The target was the long-chain-fatty-acid--CoA ligase from Mycobacteriaceae, possibly a single domain of it.

Target sequence: MARHYLYTDRRLVSVRPEVAWTVLTDHDRMAEWMPARKVVLEVPGGPDRHGVGAIRAIHSFGTIIRERITTFDAPTTLRYELVSGLPFRDYAGQITVEPQAGGSRISTEISFRTIVPGTQLLVAIAIRVTSARAARAANRRAC

Starting nanobody, numbered sequentially along the chain: DVQLQASGGGSVQAGGSLRLSCVASQNIDRFIFMGWYRQVPGSQRERVALINSGGASYAGSVEGRFTISRDNAKNSIYLQMNNLKPEDSAVYYCRADSKDTYWGQGTQVTVSS

This is the structural model for those sequences.
């Protein structure tokens, strides 16, 4: 049985949920904070181009990670699933934006099963780096 | 086709405890996430807790007070709700996610001062 993981990260930001949402869901500008060579929206979603059905290709170091957007409930919940580019099964992430005094709370959950033991460490690092950079990007949009 | 049966709601005084149960019609290891959401009239459903065989995650408003757990043999998840506050009053929904999303029927939790 492939081992099942649930990794979580939480960040507090000083902007309203709608602002944080915009940073998290603007796939066209994702490379501005994501540690990637570029991010390409290969398939637009509908009715929002960033919404359900969108496929974003993250040109990372050594691979191209493709993710499909499966839930797009503005300004609260984004879900995505892995299409290709990483050695995981049933890989899905959820990002939730909650209002909180002084701004917003961004929660990320990533669920996946490993194919190769030890590769879960890539996700453990990636969730923290990506969440920290998204939070910094959101805070830069203050004012 | 997945069916989720939620139960365990009720009325309790502030500071009290309740335990919610959700039984799935299929083995719960197949789901990417299972969990609990809650809704007050006029608001969107909000995430309370998520679980899979790898771990659990909680909303900030319930962390430290609520504990989600699972029992594979009974195809069930549970939400232990301790130190309940009036703000926890809501309809609680069980949810399971795979390729599709499944919702259970709600169970009312009412916390009085």
């Amino acid at each position: 049985m492939a081992r099942h993981y649930l990794y979580t990260d939480r960040r507090l930001v000083s902007v309203r949920p709608e602002v944080a949402w915009t940073v998290l869901t603007d796939h066209d500008r994702m490379a501005e904070w994501m540690p990637a060579r570029k991010v390409v929206l290969e398939v637009p979603g509908g009715p929002d181009r960033h919404g359900v059905g969108a496929i974003r290709a993250i040109h990372s170091f050594g691979t191209i990670i493709r993710e499909r957007i499966t839930t797009f409930d503005a300004p609260t919940t984004l879900r995505y699933e892995l299409v290709s580019g990483l050695p995981f099964r049933d890989y899905a992430g959820q990002i939730t934006v909650e209002p909180q005094a002084g701004g917003s709370r961004i929660s990320t959950e990533i669920s996946f099963r490993t194919i190769v033991p030890g590769t879960q460490l890539l996700v453990a690092i990636a969730i923290r780096v990506t969440s920290a950079r998204a939070a910094r990007a959101a805070n830069r949009r203050a004012c | 086709d997945v069916q989720l049966q939620a139960s365990g709601g009720g009325s309790v005084q502030a500071g009290g405890s309740l335990r919610l149960s959700c039984v799935a019609s299929q083995n719960i290891d197949r789901f990417i996430f299972m969990g609990w959401y809650r809704q007050v009239p006029g608001s969107q459903r909000e995430r309370v807790a998520l679980i899979n065989s790898g771990g659990a995650s909680y909303a900030g408003s319930v962390e430290g007070r609520f504990t989600i757990s699972r029992d594979n043999a009974k195809n069930s998840i549970y939400l232990q709700m301790n130190n309940l506050k009036p703000e926890d009053s809501a309809v609680y929904y069980c949810r399971a996610d795979s390729k599709d999303t499944y919702w259970g029927q709600g169970t009312q939790v009412t916390v009085s001062s």

All structures and outcomes here were computed predictions, and none was measured at the bench.

## Variant 1: R95D

The nanobody's Arg95, in CDR3, lay close to the like-charged target Arg79. Reversing its charge was expected to hurt badly, and the model could no longer place the binder reliably. The contacts did not explain why removing an apparent repulsion failed.

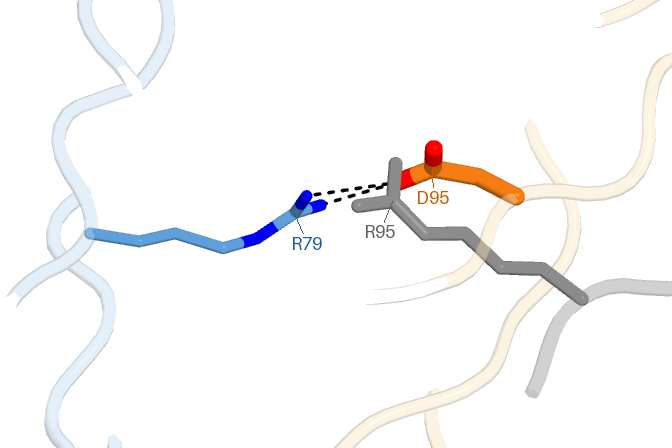
R95D near target Arg79, with the old side chain gray, the new one orange and target residues blue. Throughout, dashed lines are the polar contacts of just the one model drawn; the text counts only contacts that most of the models share.

## Variant 2: F33L

Phe33, in CDR1, rested against target Leu6, Glu109 and Ser111. Leucine was expected to hurt greatly. No dependable pose emerged, perhaps because a smaller, branched side chain could not cover the same surface as the flat ring.

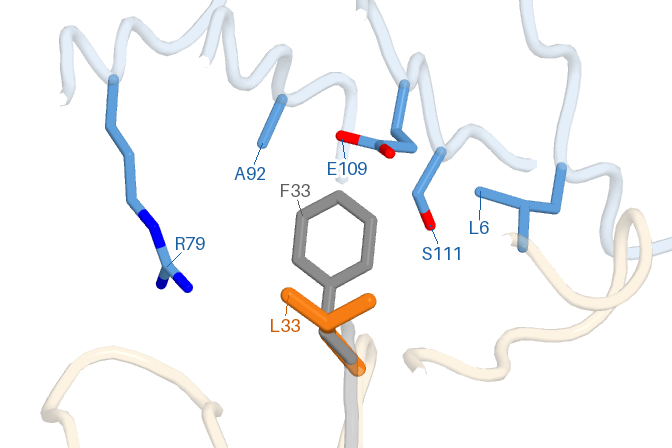
F33L overlaid on the parent's pose, with target Leu6, Glu109 and Ser111.

## Variant 3: I32L

Ile32, in CDR1, lay against target Ala92, and its backbone hydrogen-bonded to target Ser111. The swap was expected to make little difference, so the parent stayed. Leu32 kept the backbone bond and leaned on target Asp90 instead, suggesting some latitude in side-chain shape.

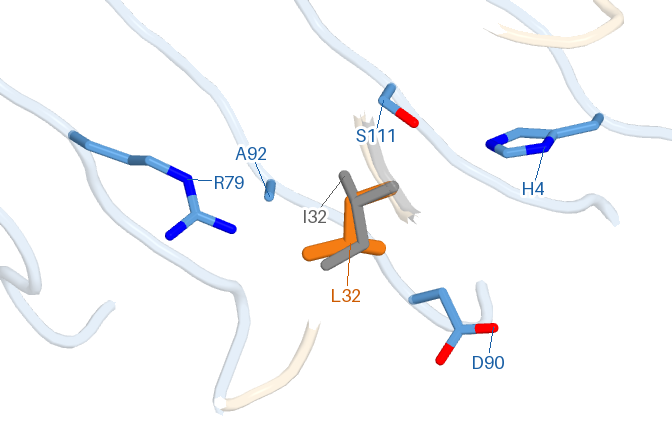
I32L with target Asp90, Ala92 and Ser111.

## Variant 4: D97S

Asp97, in CDR3, formed a salt bridge with target Arg79. A large loss was expected from serine. The pose became uncertain, probably because a short, neutral hydroxyl could not replace the charge pairing.

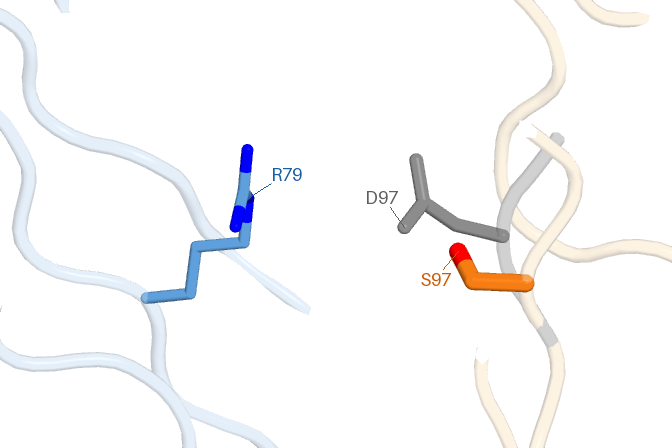
D97S beside target Arg79.

## Variant 5: L50V

Leu50, in CDR2, pressed against target Glu109. Valine was expected to help, and this variant became the parent. Val50 kept that contact, while framework Arg47 gained a hydrogen bond to target Thr96 and a salt bridge with target Glu98. The smaller side chain may have let its neighbor settle differently in this pose.

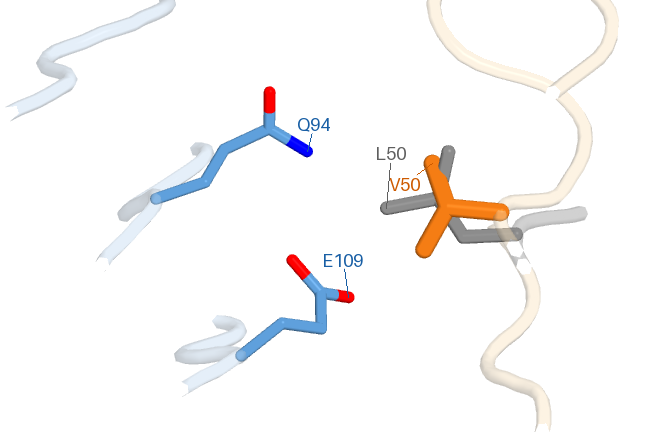
L50V with target Gln94 and Glu109.

## Variant 6: S57T

Ser57, in CDR2, touched and hydrogen-bonded to target Glu109. Threonine was expected to hurt severely, leaving no trustworthy pose. It retained the hydroxyl, so its extra methyl may have been hard to fit while this position sat against Glu109.

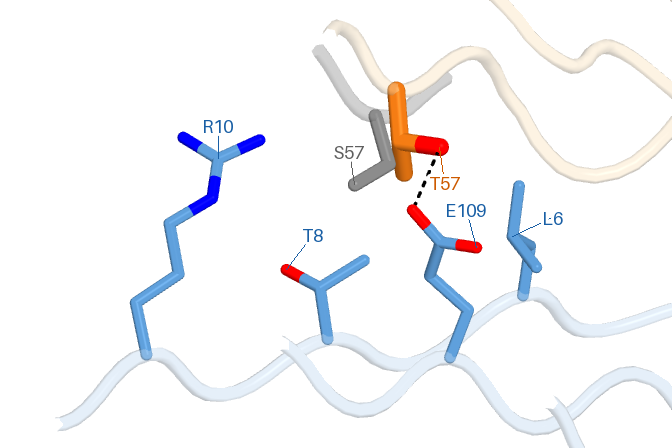
S57T with target Leu6, Thr8, Arg10 and Glu109.

## Variant 7: I32S + G54N + Y58R + A59S

Ile32 contacted target Ala92 and Ser111. In CDR2, Gly54 grazed target His4, Tyr5 and Leu6, Tyr58 grazed target Arg105, and Ala59 lightly touched target Glu98 and Arg105. Together the mutations were expected to hurt heavily, and the binder had no clear placement. Lost hydrophobic contact at 32 or a new positive charge near Arg105 could have contributed, but neither was isolated.

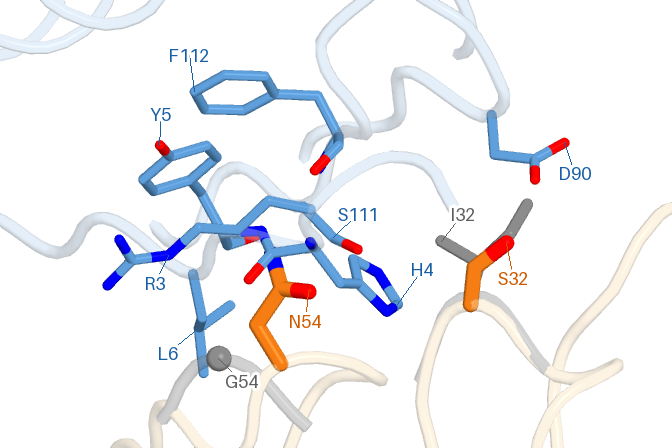
I32S and G54N overlaid on the parent's pose, with target His4, Tyr5, Leu6 and Ser111.

## Variant 8: D29N + V50L + S57H + R95K

The backbone of CDR1 Asp29 hydrogen-bonded to target Arg113. Val50 and Ser57 met target Glu109, and Arg95 sat near target Arg79. This set was expected to do major harm. The model found no convincing arrangement; a bulky histidine at 57 was one plausible cause among several.

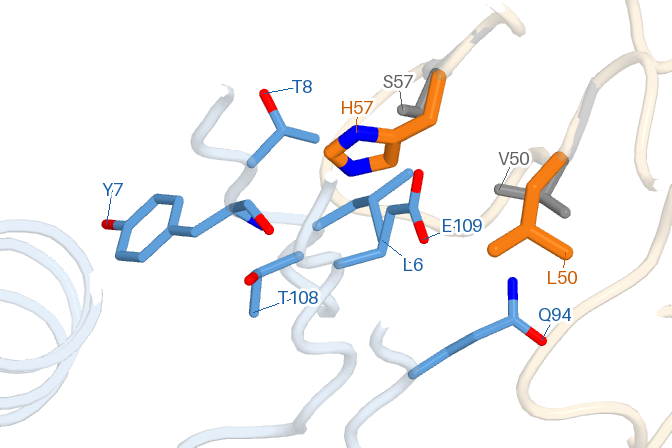
S57H and V50L overlaid on the parent's pose, with target Leu6, Thr8 and Glu109.

## Variant 9: Y58D

Tyr58 only brushed target Arg105. Aspartate was expected to help and was carried into the new parent. The pose shifted, with Asp58 lying against target Thr8 and hydrogen-bonding to it. Phe33 reached target Ile110, framework Gln44 met target Pro99, and the backbone of framework Arg45 bonded to target Arg105.

In exchange, the binder's Asp29, Ile32 and Tyr37 lost hydrogen bonds to target Arg113, Ser111 and Gln94, respectively. A short carboxylate accepting a bond from Thr8 probably favored the new arrangement.

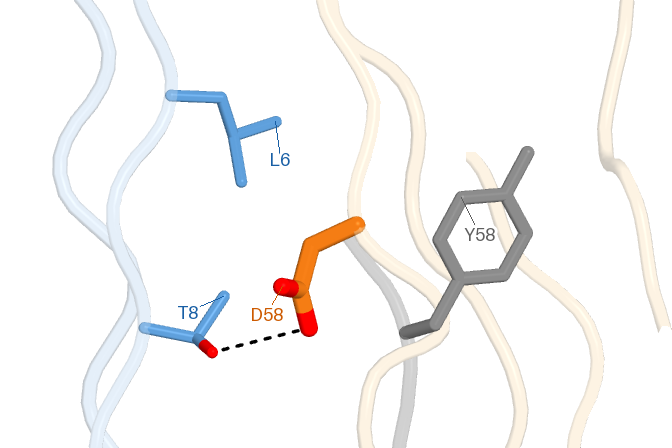
Y58D with target Leu6 and Thr8, the parent overlaid on the variant's pose.

## Variant 10: D58H

Asp58 was hydrogen-bonded to target Thr8. Histidine was expected to hurt, so aspartate stayed. His58 merely skimmed target Arg10 and Arg105, and the pose moved: the earlier backbone bonds of Asp29 and Ile32 returned, while Phe33 left target Gln94 and Ile110. The ring apparently could not stand in for the carboxylate.

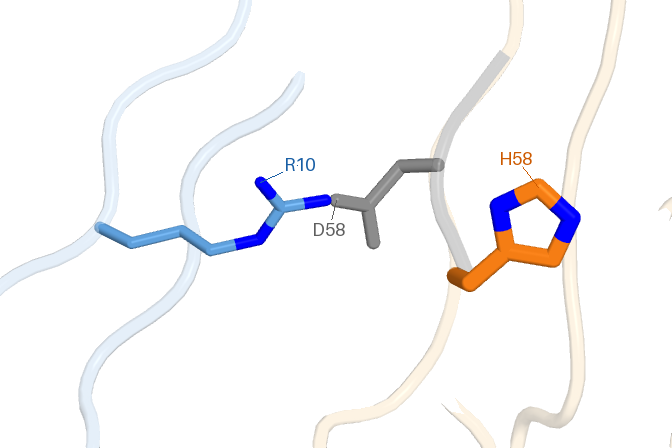
D58H with target Arg10, the parent overlaid on the variant's pose.

## Variant 11: D58N

This mutation turned the carboxylate that bonded to target Thr8 into an amide of similar size. It was expected to hurt a great deal. Asn58 lost Thr8 and made only glancing contact with target Arg10 and Arg105, while the shifted binder gave up its contacts from Phe33 to target Ile110 and from Gln44 to target Pro99. Shape alone seemed insufficient, pointing to aspartate's charge or its stronger hydrogen-bond acceptance.

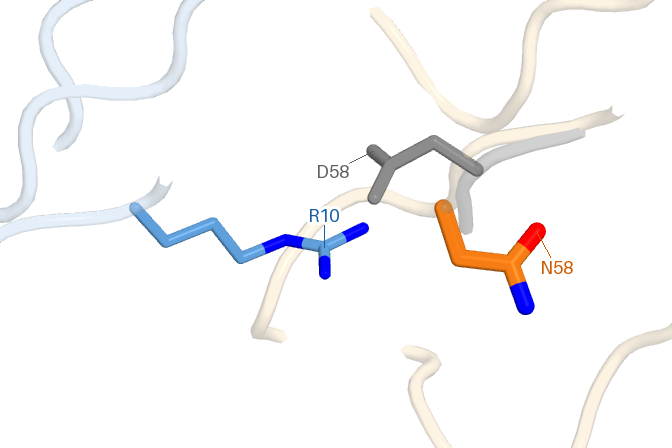
D58N with target Arg10, the parent overlaid on the variant's pose.

## Variant 12: F33V + V50P + N52L + S98E

Phe33 covered target Leu6, Gln94, Glu109, Ile110 and Ser111. Val50 and CDR2 Asn52 touched target Leu6, and Asn52 also hydrogen-bonded to target Ser111 and the Tyr5 backbone. In CDR3, the Ser98 backbone bonded to target Arg79. A steep decline was expected from the combination, which yielded no reliable complex. Losing the ring and the amide were both plausible causes, as was proline distorting a strand.

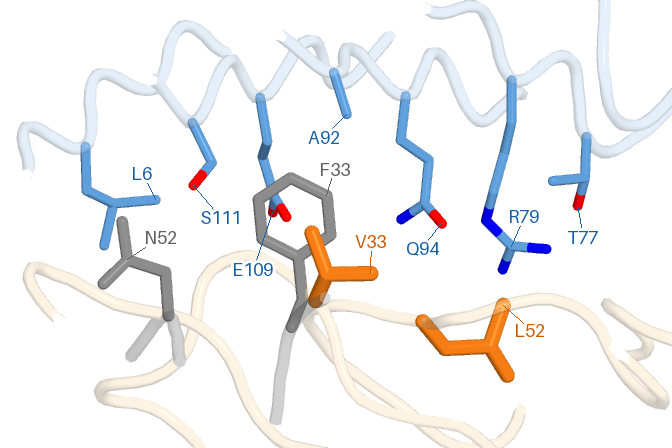
F33V and N52L with target Leu6, Gln94, Glu109 and Ser111.

## Variant 13: V50L + S57T + S98N + D100S

Val50 rested on target Leu6, and Ser57 no longer had a steady partner. The Ser98 backbone bonded to target Arg79, which CDR3 Asp100 only brushed. The combination was expected to help, and all four mutations passed into the new parent.

Leu50 spanned target Leu6 and Glu109, Thr57 grazed Leu6, and Asn98 and Ser100 kept their predecessors' contacts. Gln44 traded its packing against target Pro99 for a hydrogen bond to that residue's backbone, while Arg47 lost target Thr8 and Asp9. No single mutation could be credited, but the pose adopted with Asp58 may have made room for leucine and threonine, both disfavored earlier.

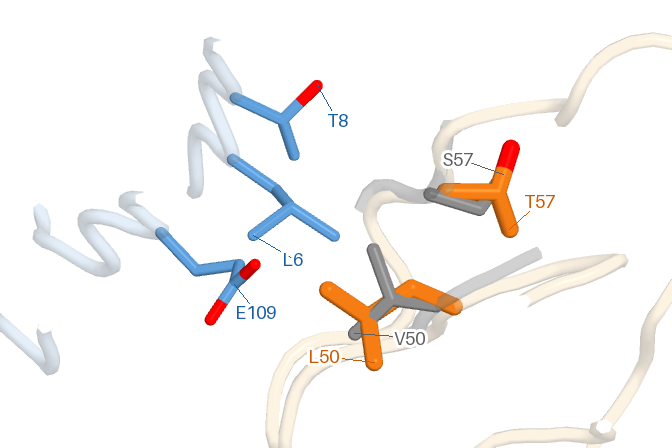
V50L and S57T with target Leu6, Thr8 and Glu109.

## Variant 14: I32V + F33P + L50N + T57P

Ile32 touched target Ala92, Phe33 covered the patch around target Leu6 and Ile110, Leu50 bridged target Leu6 and Glu109, and Thr57 skimmed Leu6. These mutations were expected to hurt sharply. The binder's position became uncertain, plausibly because hydrophobic contact was stripped away while prolines constrained the backbone.

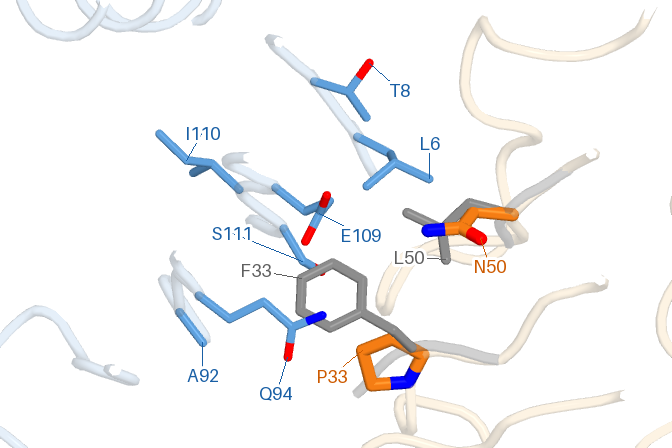
F33P and L50N overlaid on the parent's pose, with target Leu6, Gln94, Glu109 and Ile110.

## Variant 15: D58W

Asp58 still sat against target Thr8, hydrogen-bonded to it. Tryptophan was expected to carry a heavy cost. Trp58 lost Thr8 and hardly reached target Leu6, suggesting that added bulk was no substitute for the small acid.

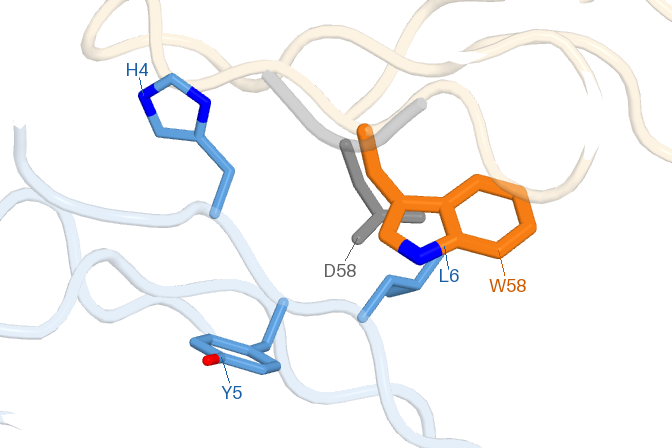
D58W with target His4, Tyr5 and Leu6, the parent overlaid on the variant's pose.

## Variant 16: G54K + R95L + N98D + S100L

Gly54 lightly touched target His4. Arg95 and Ser100 lay near target Arg79, to which the Asn98 backbone bonded. The set was expected to hurt greatly, and no credible pose remained. Replacing Arg95 or the flexible glycine might have disturbed the loops, though the contacts singled out neither.

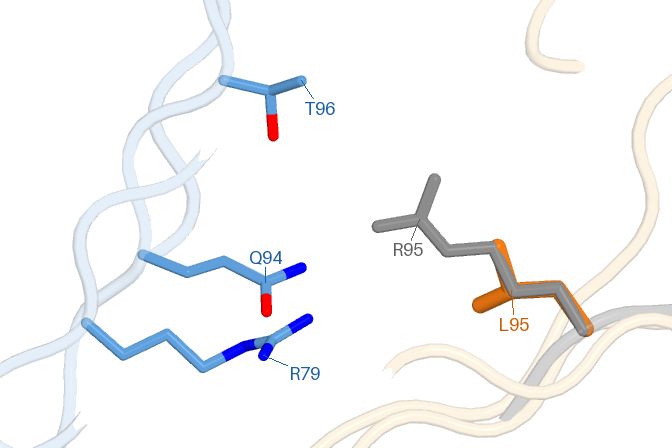
R95L overlaid on the parent's pose, with target Arg79, Gln94 and Thr96.

## Variant 17: N52Q

Asn52 lay against target Leu6 and hydrogen-bonded to target Ser111 and the Tyr5 backbone. Lengthening it by one methylene was expected to hurt badly. The model could not settle on a pose, probably because the amide overshot its partners.

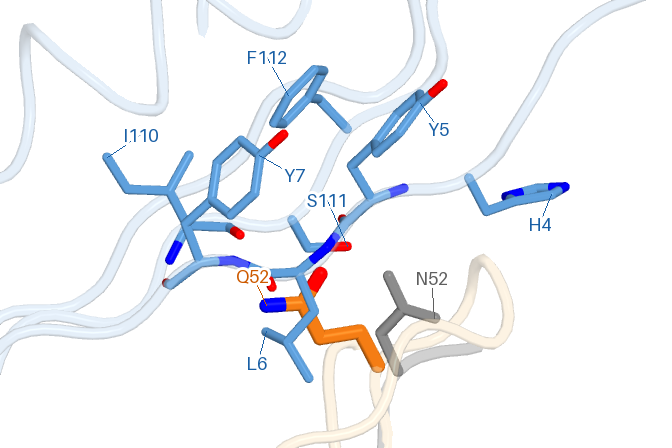
N52Q overlaid on the parent's pose, with target Tyr5, Leu6 and Ser111.

## What the target wants

Variant 13 was the best design, differing from the start by S57T + Y58D + S98N + D100S. It was predicted to be far better than the starting nanobody, with a confidently modelled interface.

Final sequence: DVQLQASGGGSVQAGGSLRLSCVASQNIDRFIFMGWYRQVPGSQRERVALINSGGATDAGSVEGRFTISRDNAKNSIYLQMNNLKPEDSAVYYCRADNKSTYWGQGTQVTVSS

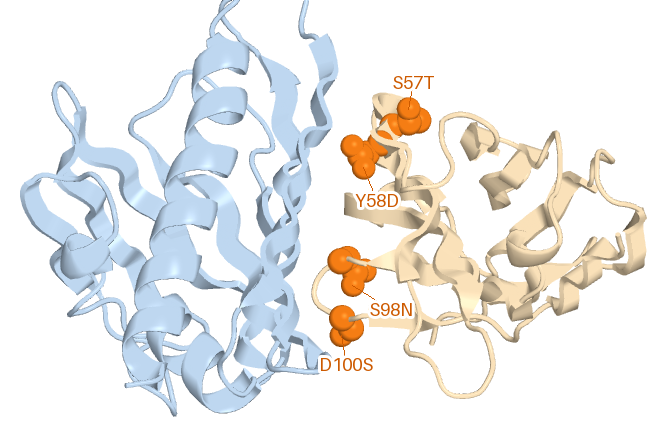
The final complex, with the target pale blue, the binder pale orange and side chains that differ from the start as orange spheres.

The predictions favored a binder lying across the target's strands, with an aromatic Phe33 over target Leu6, Gln94, Glu109, Ile110 and Ser111, flanked by aliphatic side chains at 32 and 50. They favored short polar residues at specific sites: Asn52 for target Tyr5 and Ser111, Asp58 for target Thr8, and Asp97 for target Arg79. Framework Arg47 paired with target Glu109, and further CDR3 hydrogen bonds gathered around Arg79.

The predictions disfavored shrinking Phe33, lengthening Asn52, or losing the acid at 58 or 97. Arg95 was best retained despite its like-charged neighbor, since every variant that replaced it fared much worse. Preferences at 50 and 57 appeared to depend on the pose and accompanying mutations, so they were worth revisiting once the binder had shifted.